Client: My target is a Rieske (2Fe-2S) protein from a Chloroflexota bacterium, possibly one domain of it. Its sequence is: MFSQAPTTLNEYYLCPLSELQAKGVLAIEIEHPKYRGWEIAVFWDGERIGTLENFCPHQGAMLSWGTIEPGQVICPLHSAIFDIVTGECLDRYTYDAVAFETFVRGDEVWARLPGRPLHQR
The binder is a 65-residue minibinder, and the starting design is: GPPVPIYDLTRKERGVLMLLLFRHAGISAAKFVRIASRFFSPEELAEIFAEAPRQRDRFRDIIDQ
How does that design sit on the target?

Consultant: Everything here, structures and binding outcomes alike, is computed from models of the two proteins together; nothing is measured. In the model, the binder's N-terminal loop runs along the target's K34-W38 loop. Y7 is its anchor, lying against the target's Y35, W38, E53, P117 and H119, while its backbone pairs with R36 and G37. Helix 1 follows: R11 forms a salt bridge with E39, R14 H-bonds to the backbone of N54 and G60, and L21 and F22 reach Q59, P76 and L77. The target's W65 is a broad greasy surface, covered by M18, F22, F32, I35, A36, F39 and F40. At the far end, the backbones of I62 and I63 H-bond to Q59.

Client: The first trial combines R14K and L21Q, both in helix 1. Would these substitutions leave the binder binding the target any differently from the best design so far?

Consultant: No, the prediction is essentially no different, so the starting design stays the best so far. K14 gives up R14's H-bonds to N54 and G60 but H-bonds to the backbone of G37 and forms a salt bridge with E39. Q21 still touches L77 and H-bonds to the backbone of Q59. Probably the new polar contacts make up for the lost ones, since lysine keeps the positive charge.

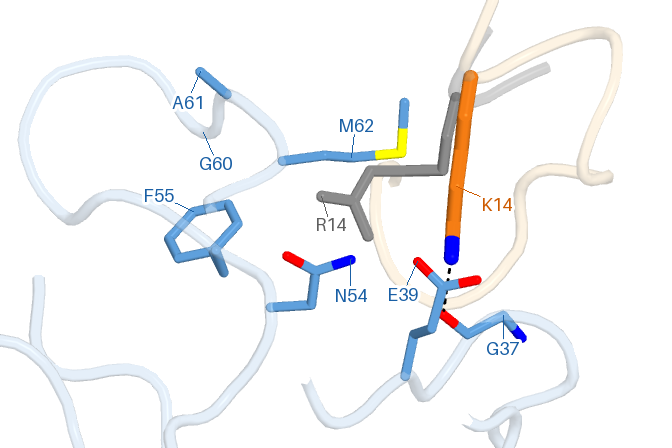
Close-up of R14K, with the old side chain in gray, the new one in orange and target residues, including G37, E39, N54 and G60, in blue. These views use one predicted model apiece and draw its polar contacts as dashes; the text follows the consensus of the predictions, so the two can differ.

Client: Next, L9D in the N-terminal loop with R38E in helix 2. Is this variant worth synthesizing if my goal is tighter binding?

Consultant: No, it is predicted to bind far worse, and it is set aside. L9's backbone pairs with G37, and R38 H-bonds to the backbone of K23. The variant yields no pose reliable enough to read, so its new contacts are unknown. R38E reverses a charge and L9D puts a charge in place of a greasy side chain; this trial can't say which matters more.

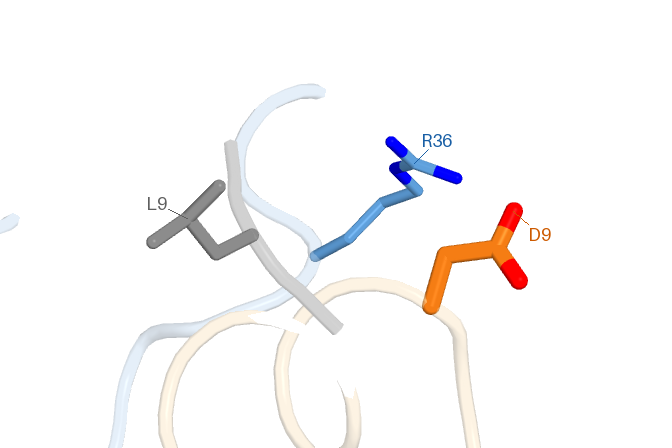
Close-up of L9D, the variant laid onto the earlier design's pose, near the target's R36.

Client: Then K31E in helix 2 and D64L in helix 3. Is the pair likely to be harmful to binding?

Consultant: No, it is likely neutral by the prediction, and the best design so far is unchanged. Neither position holds a steady contact with the target before or after. That probably explains why even a reversed charge at 31 goes unnoticed.

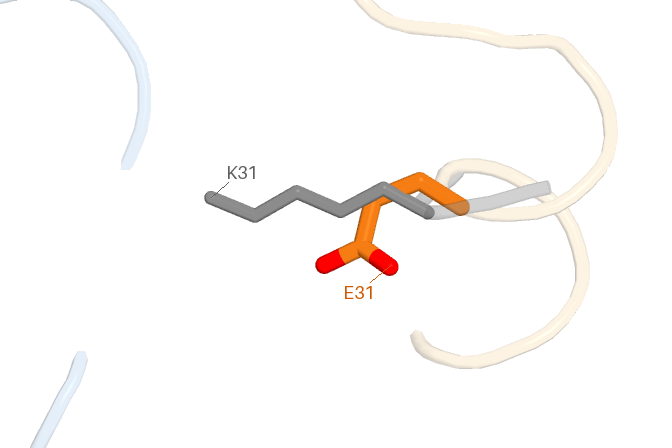
Close-up of K31E, with no target residue close enough to be drawn.

Client: Now Y7H in the N-terminal loop, together with F32L in helix 2. Would the binder be expected to bind any differently from the best design so far?

Consultant: Yes, more weakly, so neither substitution is kept. H7 still touches Y35, H-bonds to E53 and pairs with R36 through its backbone, but it loses W38, P117, H119 and the pairing with G37. L32 hardly reaches W65, where F32 lies against it. Both changes trade a larger aromatic side chain for a smaller one, which likely costs contact, though their shares can't be separated.

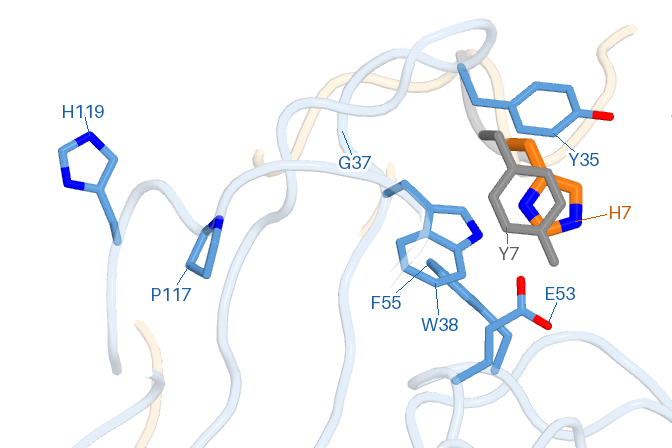
Close-up of Y7H, with the target's Y35, W38, E53, P117 and H119 among the residues drawn.

Client: The next trial pairs F22L in helix 1 with F39Y in helix 2. Is that worth synthesizing for tighter binding?

Consultant: No, it probably binds far worse, according to the prediction, and is dropped. F22 sits against W65, P76 and L77; F39 sits against A27, S64 and W65. The model gives no dependable pose for the variant, so what replaces those contacts can't be read. One change shrinks an aromatic ring and the other adds a polar hydroxyl, and either could be to blame.

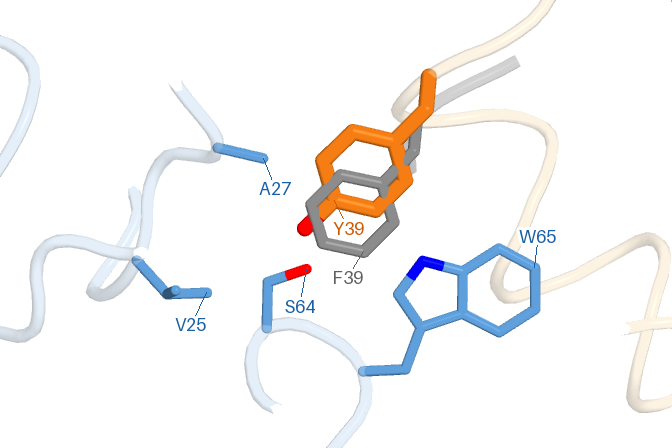
Close-up of F39Y, with the target's V25, A27, S64 and W65.

Client: F22P, with F40Y in the loop after helix 2. Is this likely to be harmful to binding?

Consultant: Yes, likely harmful by the prediction, and the starting design remains the best so far. P22 has no steady contact where F22 covered W65, P76 and L77. Y40 stays on W65, as F40 does. Y7 also loses its contact with Y35 and its backbone pairing with R36 and G37. The missing aromatic at 22 is the likelier cause, but F40Y isn't tested alone.

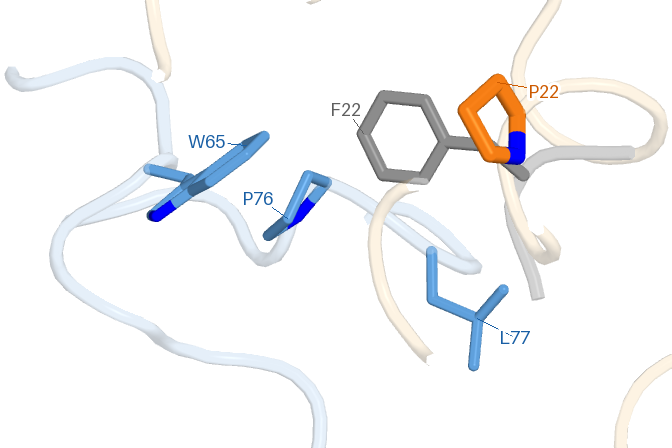
Close-up of F22P, with the target's W65, P76 and L77.

Client: R11Y in helix 1 and I35L in helix 2. Would this pair change how the binder binds relative to the best design so far?

Consultant: No, essentially no difference is predicted, and nothing is carried forward. R11's salt bridge with E39 disappears, but Y11 lies against E39 and M62 instead. L35 covers W65 just as I35 does, being a greasy side chain of the same size. New contact at 11 probably offsets the lost charge pairing.

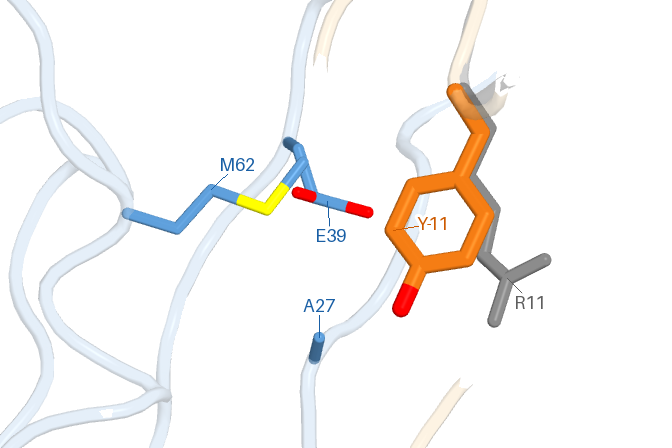
Close-up of R11Y, with the target's A27, E39 and M62.

Client: T10S in the N-terminal loop, plus D64E in helix 3. Worth synthesizing if I want tighter binding?

Consultant: Probably not; predicted binding looks unchanged, so the best design so far stands. Residue 10 only grazes R36 with either side chain, and 64 has no steady target contact. Both substitutions are also chemically mild, which fits the flat result.

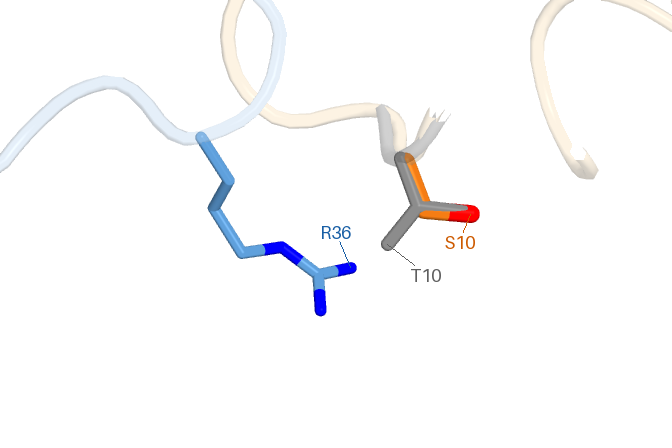
Close-up of T10S beside the target's R36.

Client: L21K and F22Q, neighbors in helix 1. Is that likely to be harmful?

Consultant: Yes, likely harmful in the prediction, and both are left out. K21 keeps L77 and H-bonds to Q59, but Q22 only grazes W65, P76 and L77, which F22 covers firmly. Y7 also loses W38 and its backbone pairing with R36 and G37. A polar side chain probably suits the greasy patch under 22 poorly, though L21K may contribute.

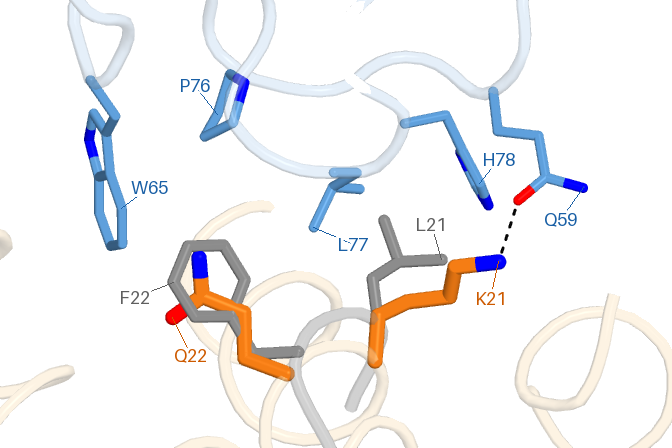
Close-up of L21K and F22Q, with the target's Q59, W65, P76, L77 and H78.

Client: D8E in the N-terminal loop and R14W in helix 1. Would they leave binding any different from the best design so far?

Consultant: Yes, far weaker by the prediction, so the pair is rejected. D8's backbone H-bonds to R36, and R14 H-bonds to the backbone of N54 and G60 while touching M62. With no trustworthy pose for the variant, the new contacts stay unknown. R14W removes a positive charge and adds bulk, so it is the larger change, but the trial doesn't isolate it.

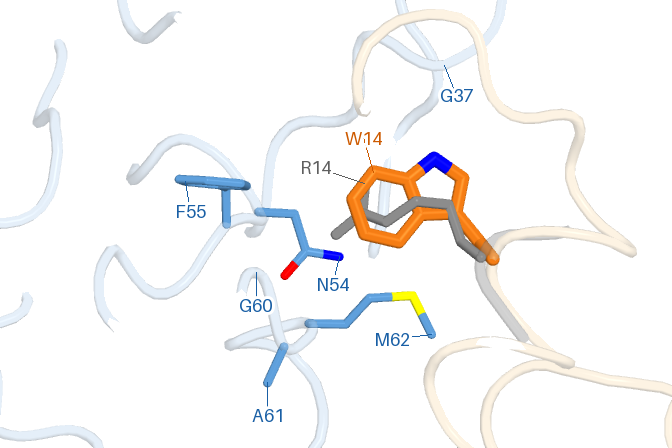
Close-up of R14W, the variant laid onto the earlier design's pose, with the target's G37, N54, G60 and M62 among the residues drawn.

Client: F22L again, now with Q65Y at the C-terminal end. Is this one worth synthesizing?

Consultant: No, it probably binds worse, on the prediction, and the starting design stays in front. L22 keeps W65 and L77 but loses P76. Y65 gains contact with H58 and Q59, which Q65 only brushes. Y7, meanwhile, loses E53, H119 and its pairing with G37. The smaller, non-aromatic side chain at 22 is a plausible cause, not a proven one.

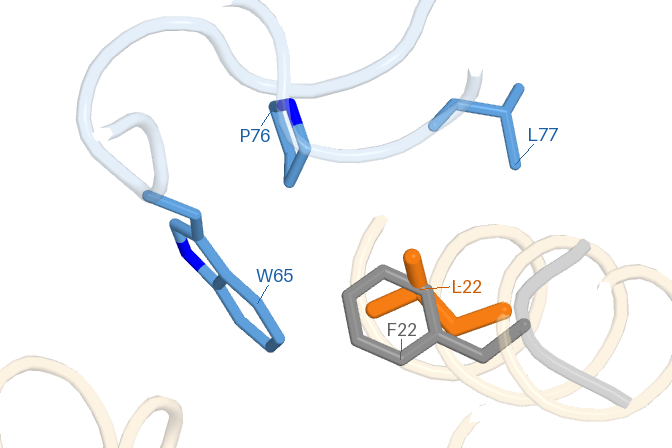
Close-up of F22L, with the target's W65, P76 and L77.

Client: L9D returns, this time with I35F in helix 2. Likely harmful?

Consultant: Yes, likely very harmful as predicted, and neither change is kept. I35 lies on W65 and L9's backbone pairs with G37, but the variant has no pose firm enough to compare. L9D is the substitution shared with the earlier large loss, which casts suspicion on it. The contacts themselves don't show why.

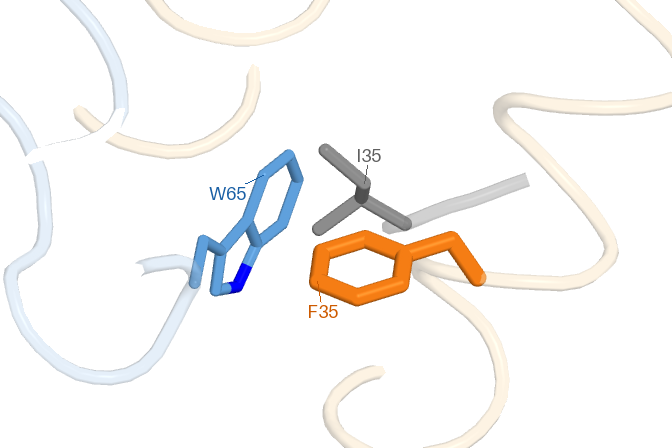
Close-up of I35F beside the target's W65.

Client: V4P and D8Q, both in the N-terminal loop. Would binding be expected to differ from the best design so far?

Consultant: No, essentially not, by the prediction, and the best design so far is unchanged. P4 picks up Q120, and G1 and P3 reach K34. Q8 loses the backbone H-bond to R36 and only grazes that residue, while Y7 gives up E53, H119 and its pairing with G37. Gains and losses seem to balance.

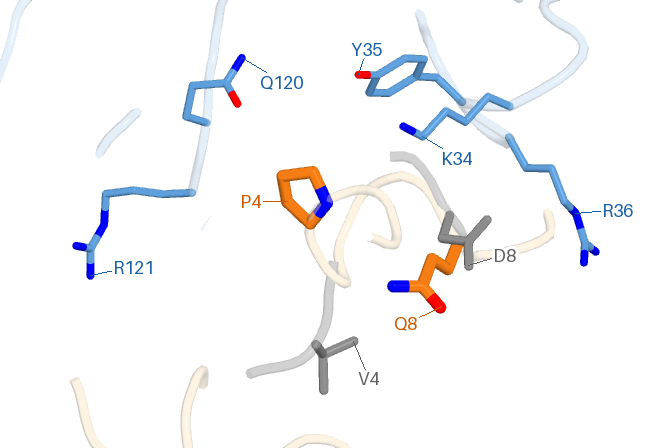
Close-up of V4P and D8Q, with the target's K34, Y35, R36, Q120 and R121.

Client: P5S in the same loop, with D64E once more. Worth synthesizing for tighter binding?

Consultant: Probably not; the predicted binding looks unchanged, and the pair is not adopted. S5 has no steady contact, as with P5, and E64 only brushes Q59. R14 shifts its H-bonds from N54 and G60 to the backbone of G37. Two positions at the margin of the interface would be expected to matter little.

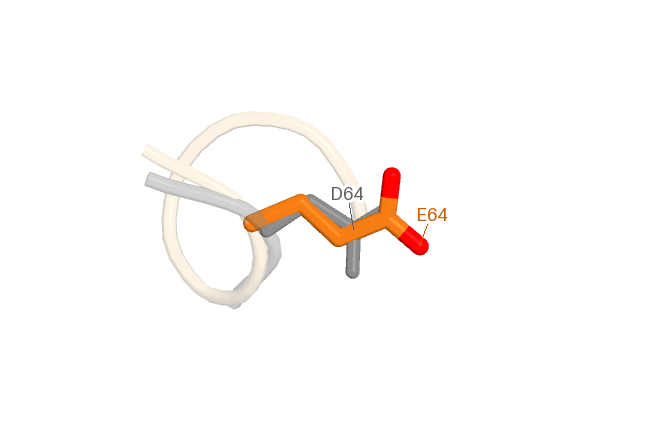
Close-up of D64E, with no target residue close enough to be drawn.

Client: P2E near the N-terminus and L21F in helix 1. Is this likely to be harmful to binding?

Consultant: Yes, likely harmful by the prediction, so both are discarded. F21 touches the same Q59 and L77 as L21, and residue 2 has no steady contact either way. R14 gains a salt bridge with E39 but loses G60, Y7 loses its H-bond to H119, and I62 no longer lies on Q59. The bulkier ring at 21 may fit less well, but the contacts don't settle it.

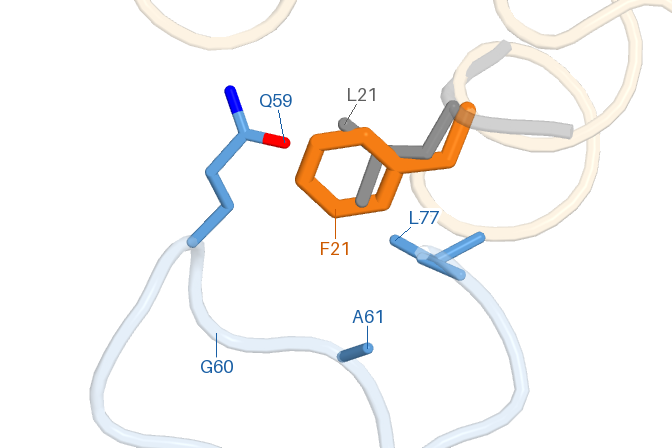
Close-up of L21F, with the target's Q59, G60, A61 and L77.

Client: T10R in the N-terminal loop and I27M in the loop after helix 1. Any predicted difference from the best design so far?

Consultant: No, essentially none, and the starting design is still the one to build on. R10 lies against R36, whereas T10 only grazes it, but that puts two positive charges close together. M27 settles on L77, which I27 barely reaches. L9's pairing with G37 is lost. The extra contact is probably offset by the like charges and that loss.

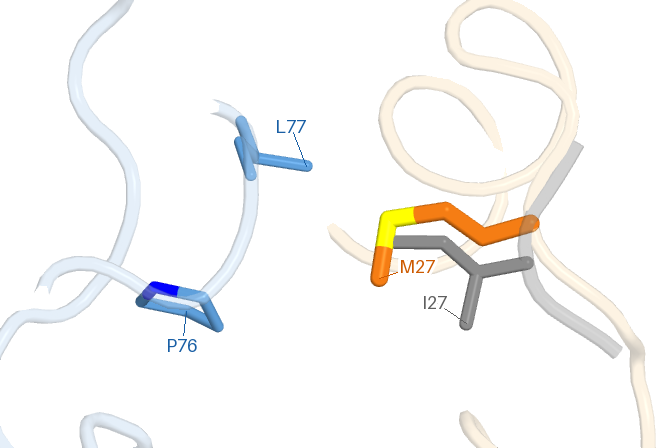
Close-up of I27M, with the target's P76 and L77.

Client: G15F in helix 1 and I35A in helix 2. Worth synthesizing?

Consultant: No, it is predicted to bind far worse, and it goes no further. F15 actually gains M62 and W65, where G15 only grazes M62, and A35 still touches W65. Elsewhere Y7 loses E53, and F39 loses A27 and S64. A large ring in place of glycine may push neighbors aside, but the contacts don't fully explain so large a drop.

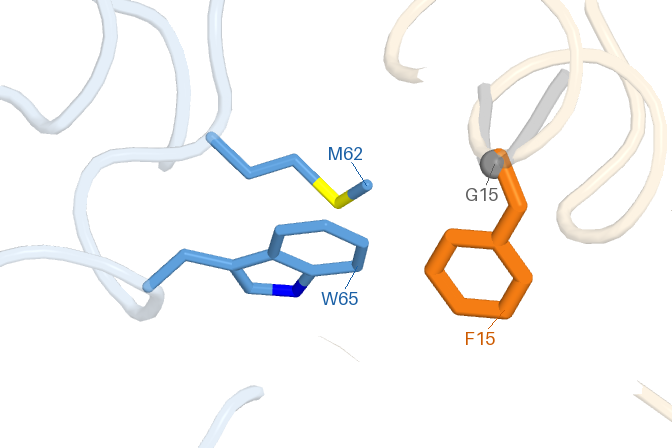
Close-up of G15F, with the target's M62 and W65.

Client: Y7F in the N-terminal loop and I62L in helix 3. Likely harmful?

Consultant: No, likely beneficial by the prediction. Both substitutions are carried forward, and this variant becomes the best design so far. F7 loses the H-bonds to E53 and H119 and the contact with Y35, but keeps W38, E53, P117 and the backbone pairing with R36 and G37, and adds G37 and F55. L62 holds Q59 just as I62 does. The gain may come from a ring with no hydroxyl to satisfy, though I62L isn't ruled out.

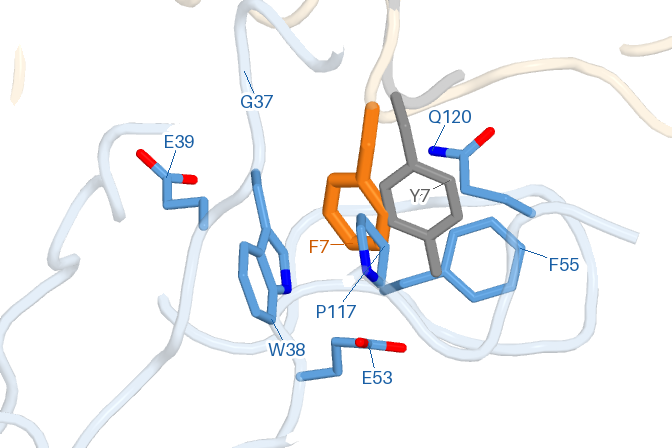
Close-up of Y7F, with the target's G37, W38, E53, F55 and P117 among the residues drawn.

Client: On top of those two, D8E in the N-terminal loop and I63V in helix 3. Would this bind any differently from the best design so far?

Consultant: Yes, more strongly, by the prediction, so both are kept and the variant takes the lead. E8 keeps the backbone H-bond to R36 and adds a salt bridge with K34 and contact with Y35. V63 keeps its backbone H-bond to Q59. R11 and R14 also gain contacts at E39 and G37, while E13 loses a salt bridge with R36. The longer acid's pairing with K34 is the likeliest reason, but the trial doesn't isolate it.

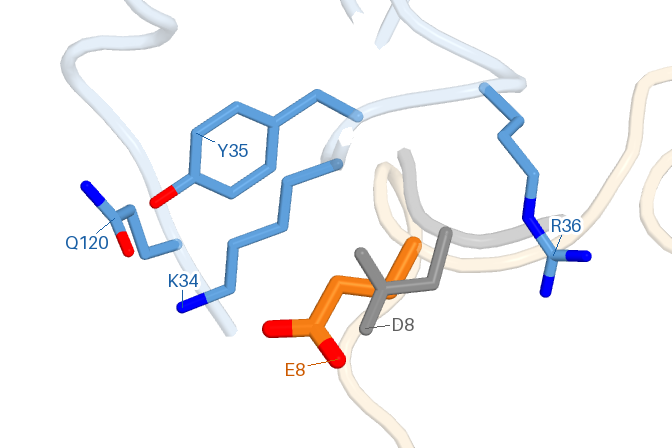
Close-up of D8E, with the target's K34, Y35, R36 and Q120.

Client: Which design is the best overall?

Consultant: This last one, carrying Y7F, D8E, I62L and I63V. It is predicted to bind far better than the starting design, with a confident modelled interface.
Final design: GPPVPIFELTRKERGVLMLLLFRHAGISAAKFVRIASRFFSPEELAEIFAEAPRQRDRFRDLVDQ

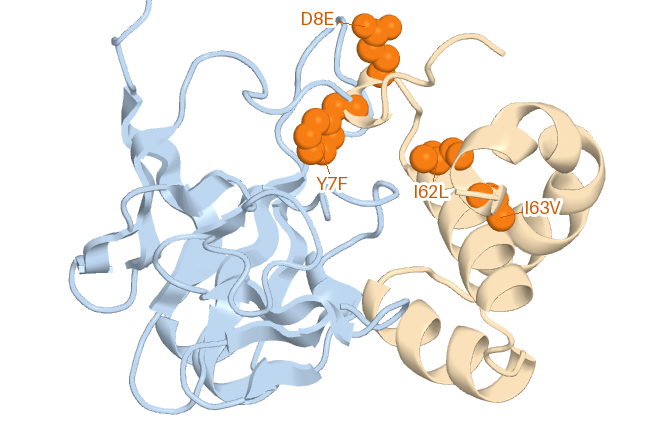
The whole final complex, with the target in pale blue, the binder in pale orange and the side chains that differ from the start as orange spheres.

Client: So what does this target want from a binder?

Consultant: The predictions favor a flat aromatic at 7, against W38, E53 and P117: phenylalanine appears in a winning pair, histidine in a losing one. They favor glutamate at 8, within reach of K34, though D8E also appears in the failed pair with R14W. At 22 they favor phenylalanine, on W65, P76 and L77; leucine, proline and glutamine all come with losses, always beside a second change.

Around W65, keep greasy side chains at 18, 32, 35, 36, 39 and 40. Leucine passes at 35, while alanine and phenylalanine there appear only in failed pairs. At 14, a positive side chain suits the backbone of G37, N54 and G60, and lysine is tolerated. Position 11 accepts arginine or tyrosine beside E39. Position 21 accepts leucine, or glutamine alongside R14K.

What to avoid, with the doubt that paired changes leave, is aspartate at 9, tryptophan at 14, a bulky ring at 15 and polar groups at 22. Positions 5, 31 and 64 look free to vary, so they are better used for other needs than for affinity. All of this is what the models favor, and only an experiment can show whether any of these designs binds.